Client: My target is a cache domain-containing protein from Campylobacter hyointestinalis: MQEWLENKKTSLKFISLLVSNFDHTKEQNTIQDILIRSQQIANFSSTYVGYENNTMLSSRLFQSPKDYAPTQRPWYINTVLQNGIYITKPYLDVGLKIQVISICQSIKRENELQGVICGVISFESIKK

The starting minibinder is: SELEEAIKKTVSELGKDKFEYEDEELVNEVMKRHPELSRKTVKRILKKNGFIGLGSHEEFLKAL

How does it sit?

Consultant: Binder loop 18–22 lies against target Y68, R73, W75 and V94. Binder F51 and L54 meet the strand region around target L92 and Q99, and the last helix places F60 against target P90, I101 and F123. Structures and outcomes alike are computed, not measured, so every binding verdict is a prediction from a modeled interface score.

Client: What about E25M, G50S and F51M in the binder? E25 forms a salt bridge with target R73, the G50 backbone hydrogen-bonds to target Q99, and F51 rests against target L92.

Consultant: This variant is far inferior by the score and has no reliable placement. Methionine cannot keep the salt bridge, which may contribute, but the changes are not separated.

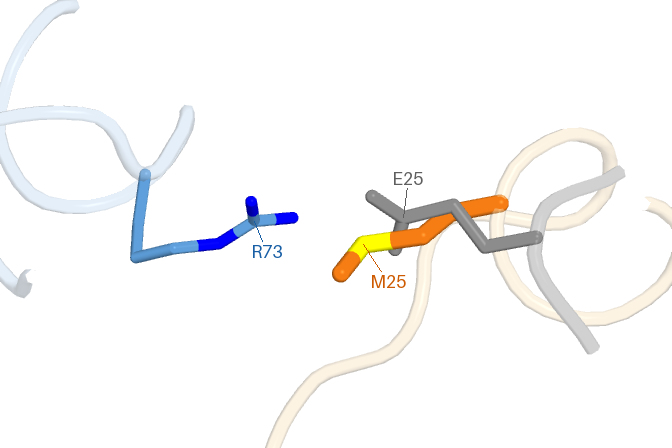
E25M near target R73, with the old side chain gray, the new orange and target residues blue. The close-ups each come from a single predicted structure, whose polar contacts are dashed; only those that persist from model to model count as bonds in the text.

Client: And E20A alone? E20 hydrogen-bonds to target Y68 and W75, pairs with R73 and lies against Y91.

Consultant: It is predicted to impair binding severely, and the docking becomes uncertain. Alanine removes both charge and hydrogen-bond acceptors, suggesting that the glutamate is an anchor.

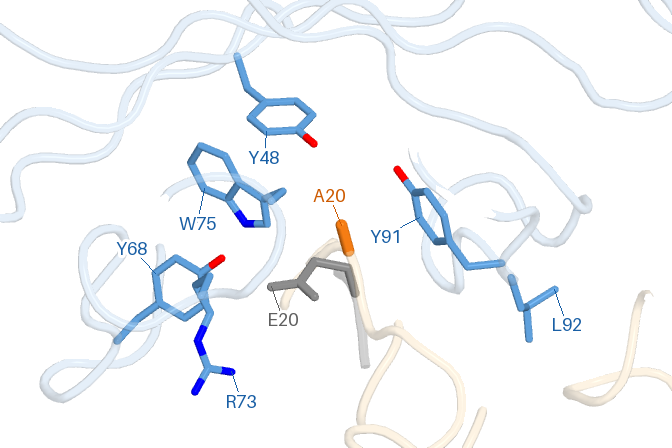
E20A among target Y68, R73, W75 and Y91.

Client: Next are V11S, L14E and G55A. V11 grazes target L92 and V94, L14 grazes V94, and G55 grazes K89.

Consultant: The calculation strongly disfavors them and finds no dependable arrangement. Such faint contacts explain little; polar replacements might destabilize the binder's first helix.

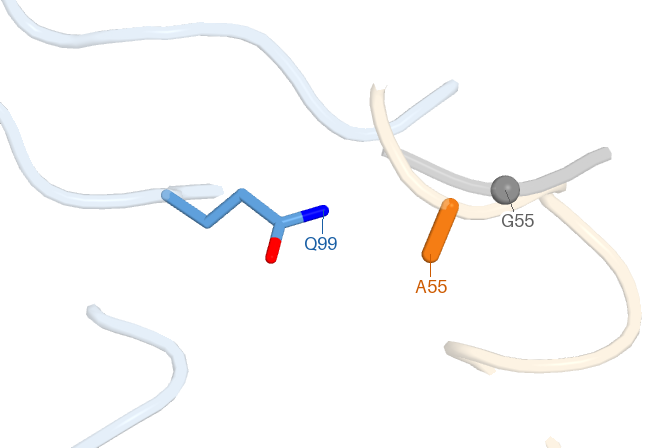
G55A with target Q99.

Client: How about D17S, K18E, L54R and F60K? D17 brushes target P65, K18 lies against Y68 near R73, L54 meets P90, Y91 and Q99, and F60 covers P90, I101 and F123.

Consultant: A much weaker binder is expected, with no trustworthy position. Putting charges on a largely nonpolar surface at 54 and 60 could be responsible.

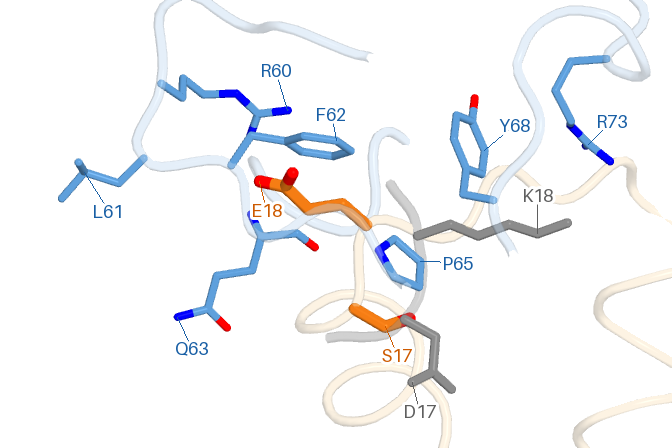
K18E and D17S, overlaid on the earlier pose, near target P65, Y68 and R73.

Client: What does E20K do to the links with target Y68, R73 and W75?

Consultant: It is heavily disfavored by the calculation, and no convincing complex forms. Lysine cannot accept those hydrogen bonds and probably repels R73.

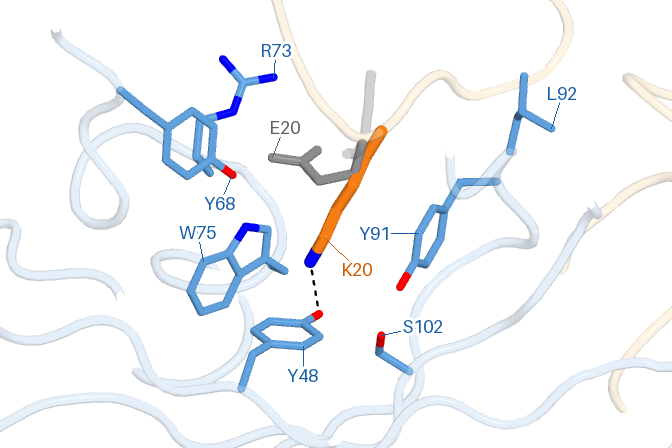
E20K with target Y68, R73, W75 and Y91.

Client: And F19P? F19 contacts target Y48, M56 and Y68, and its backbone hydrogen-bonds to that of V94.

Consultant: It is predicted to improve binding and becomes the incumbent. Proline keeps the Y68 contact and the V94 bond, while binder Y21 gains a backbone bond to target L92. Some contacts go, including those with target Y48 and M56, so stiffening the loop in a suitable shape may outweigh bulk.

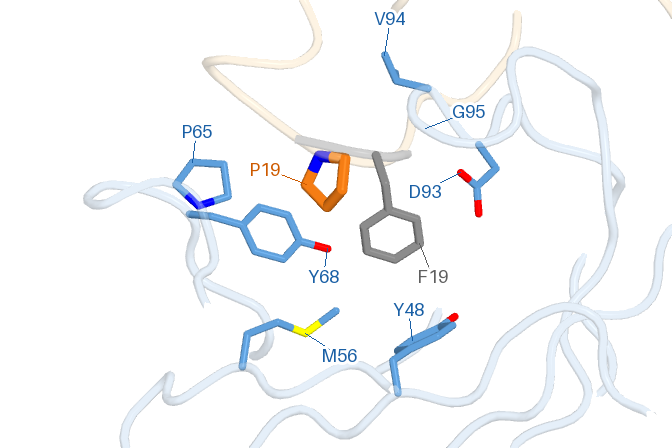
F19P near target Y48, M56, Y68 and V94.

Client: Consider K18L, E20R and F51W. K18 touches target Y68 and R73, E20 holds its polar network, and F51 meets L92 and K97.

Consultant: The score puts this far below the incumbent, with docking unresolved. Given the single changes at 20, losing the glutamate is the likeliest cause.

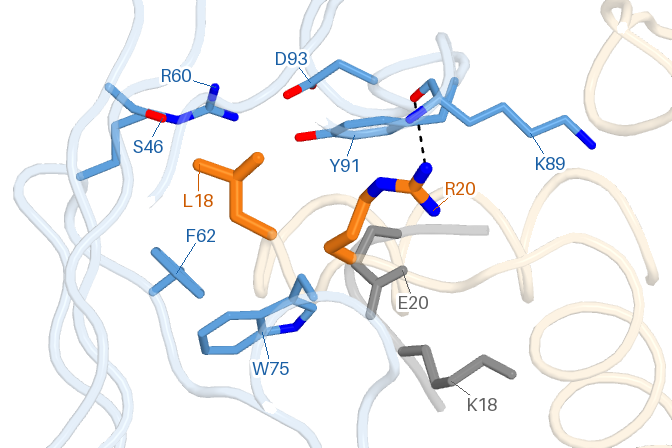
E20R and K18L with target W75, Y91 and D93.

Client: What of K18Q, K47E and N49L? K18 sits beside the positive target R73, while the other two have no lasting target contact.

Consultant: This is expected to be a stronger binder and is carried forward. Q18 still touches target Y68 and R73, plausibly without the repulsion, though E47 and L49 could help from outside the interface.

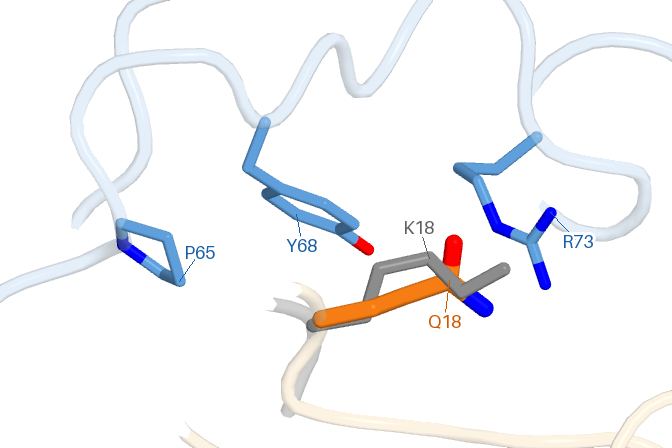
K18Q beside target P65, Y68 and R73.

Client: And V11F, where valine only skims target L92 and V94?

Consultant: It is inferior by a wide margin in the score. F11 presses against target L92, V94 and K97, but binder L26 loses L92. The ring may crowd an already fitted region.

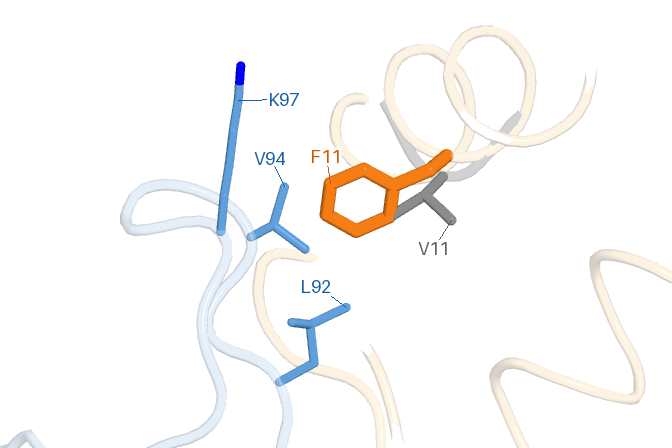
V11F near target L92, V94 and K97.

Client: How does D17K fare? D17 lightly touches target P65 and Y68.

Consultant: The prediction is sharply impaired binding. K17 settles against target P65, the binder shifts, and its P19 loses the backbone bond to target V94. That disturbance may explain the drop in this setting.

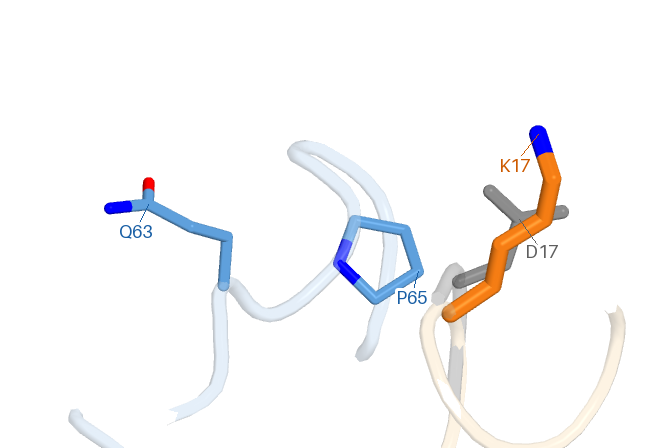
D17K near target Q63 and P65, with the old binder overlaid on the new pose.

Client: Take G53S, L54F and G55S. The backbones of G53 and L54 hydrogen-bond to target Q99, L54 also contacts P90 and F123, and G55 brushes P90.

Consultant: The score is essentially unchanged, so the incumbent stays. S53 and the binder's F51 backbone bond to target Q99, while F54 and S55 make no persistent contact. Gains and losses seem to cancel.

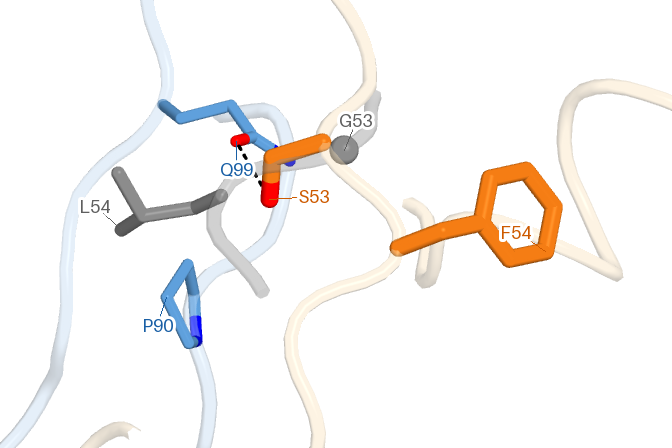
L54F and G53S near target P90 and Q99, with the old binder overlaid on the new pose.

Client: What if D17K, G53S and L54F come with H57A? The first three positions have the contacts just described, and H57 now has no stable target partner.

Consultant: That is superior by the score, and all four are carried forward. S53 and F51 bond to target Q99, and binder F60 gains Q99 and V100 while losing I126. F54 stays off the target, and K17 only grazes it. The small A57 may let the last helix settle better, but nothing isolates it. The effect of D17K evidently depends on its companions.

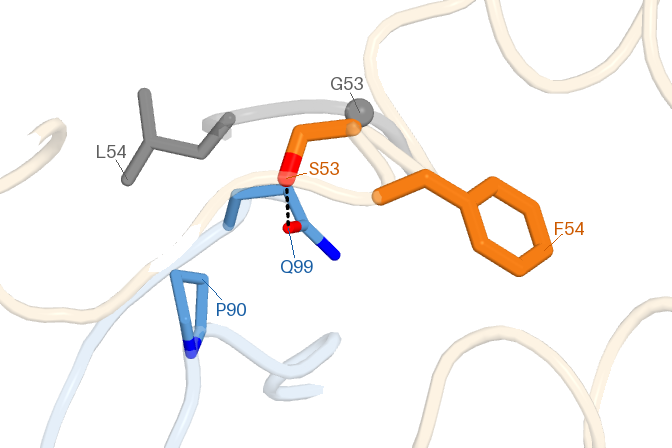
L54F and G53S beside target P90 and Q99, with the old binder overlaid on the new pose.

Client: Now Q18N, I52M, F60H and L64Q? Q18 touches target Y68, I52 skims Q99, F60 spans P90, Q99, V100, I101 and F123, and L64 meets W4, F123 and I126.

Consultant: A much weaker binder is expected, without a credible placement. Polar groups at 60 and 64 probably suit this greasy patch poorly.

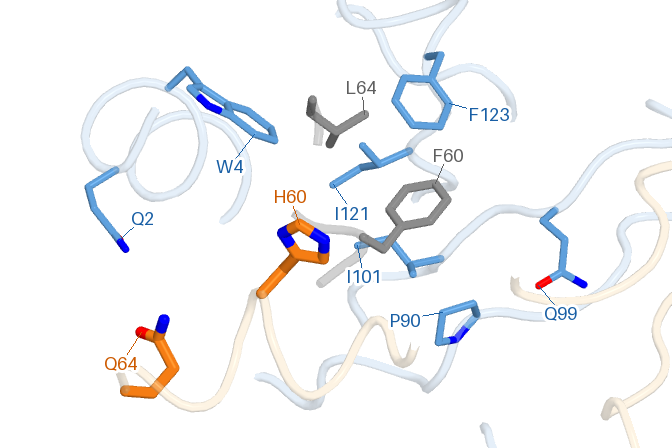
F60H and L64Q, overlaid on the earlier pose, near target W4, I101 and F123.

Client: And E20K, S56F and L61V? E20 links to target Y68, R73 and W75, S56 grazes P90, and L61 contacts W4 and I101.

Consultant: The calculation disfavors this strongly. K20 finds a salt bridge with target D93, F56 brushes K127, and V61 moves to P90. The new bridge apparently cannot replace the glutamate's network, though the other changes may cost something too.

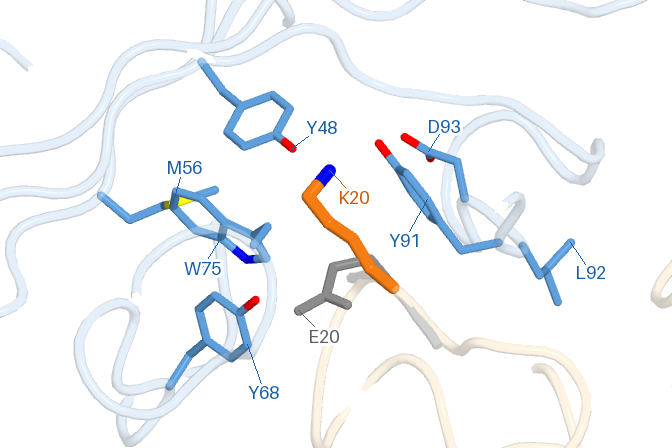
E20K with target Y48, Y91 and D93.

Client: What about K17G, Q18L, F51L and F60V? K17 skims target P65 and Y68, Q18 touches Y68, F51 meets L92, K97 and Q99, and F60 fills the patch around I101.

Consultant: Binding is predicted to suffer greatly, and the model cannot place it reliably. Smaller side chains at 51 and 60 may leave gaps despite being nonpolar.

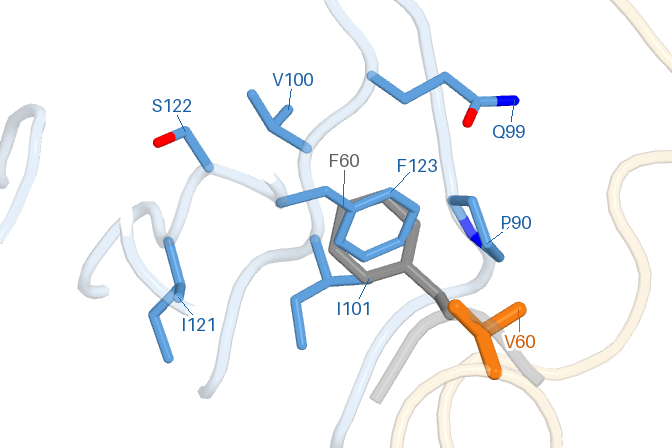
F60V with target P90, I101 and F123.

Client: How about E20K, G55F and L61Y? E20 pairs with target R73, G55 brushes P90, and L61 lies against W4 and I101.

Consultant: By the score it is far inferior, with no settled docking. E20K does that alone in the starting design, so little can be inferred about the added rings.

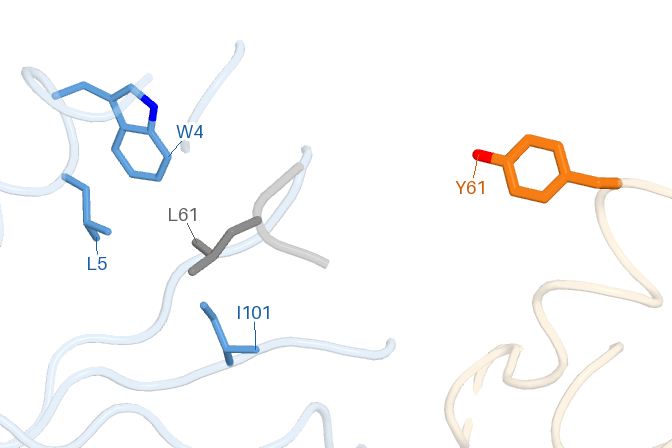
L61Y, overlaid on the earlier pose, near target W4, L5 and I101.

Client: And E25L, A57R and F60Y? E25 pairs with target R73, A57 grazes I87, T88 and P90, and F60 sits against I101 and its neighbors.

Consultant: They are markedly disfavored by the calculation, leaving the complex ill-defined. A lost salt bridge, a bulky arginine or a buried hydroxyl could each be responsible.

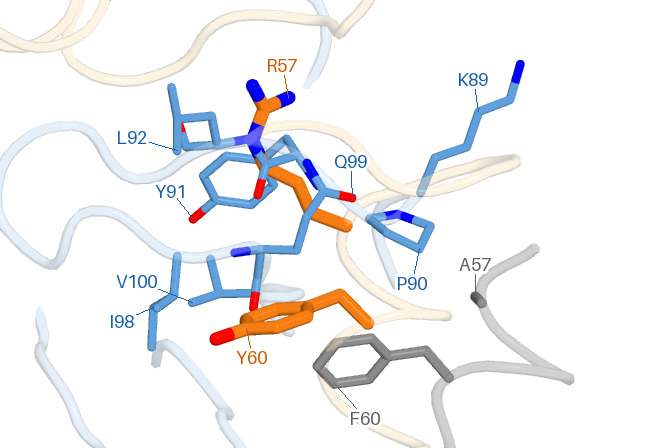
F60Y and A57R, overlaid on the earlier pose, near target K89, P90 and Q99.

Client: What of K16F, Y21I, F60T and L64M? K16 skims target P65, Y21 contacts V94 and bonds to the L92 backbone, and F60 and L64 share F123.

Consultant: This is expected to be a far weaker binder, again with uncertain placement. Removing the aromatic rings at 21 and 60 plausibly costs nonpolar contact.

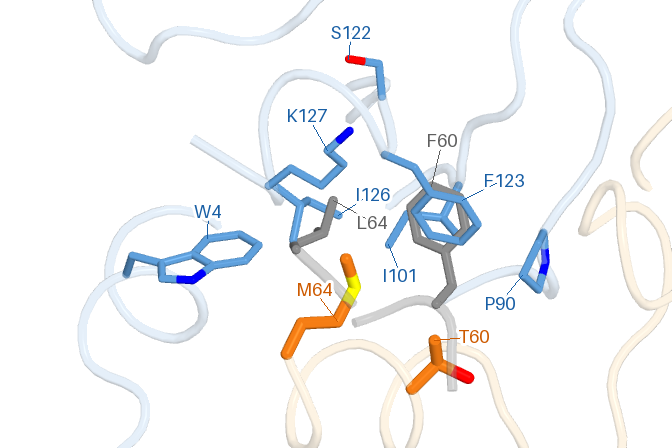
F60T and L64M near target W4, I101, F123 and I126.

Client: Which design comes out best?

Consultant: The incumbent with D17K, K18Q, F19P, K47E, N49L, G53S, L54F and H57A, far superior to the start by the score: SELEEAIKKTVSELGKKQPEYEDEELVNEVMKRHPELSRKTVKRILEKLGFISFGSAEEFLKAL

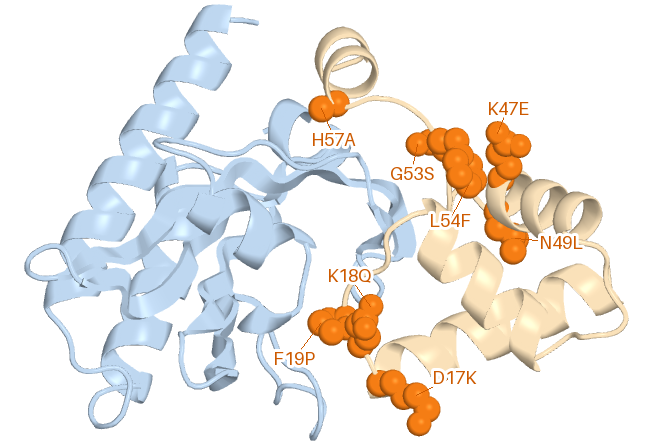
The final complex, with the target pale blue, the binder pale orange and changed side chains as orange spheres.

Client: So what does this target want?

Consultant: Most clearly, the predictions favor glutamate at binder 20, facing target Y68, R73 and W75. They favor proline at 19, with backbone bonds from 19 and 21 to target V94 and L92. Neutral Q18 and acidic E25 appear to suit target R73, though neither is tested alone.

Elsewhere, the favored design sets F51 against target L92 and K97, gives target Q99 a hydrogen-bonding S53, and keeps 57 small. Its F60, L61 and L64 cover the nonpolar surface around target W4, I101, F123 and I126. Every variant replacing F60 is disfavored, but always with other changes present.

The predictions argue against removing or reversing the charge at 20, adding a bulky ring at 11, using D17K alone and, less certainly, placing polar or smaller side chains on that nonpolar surface.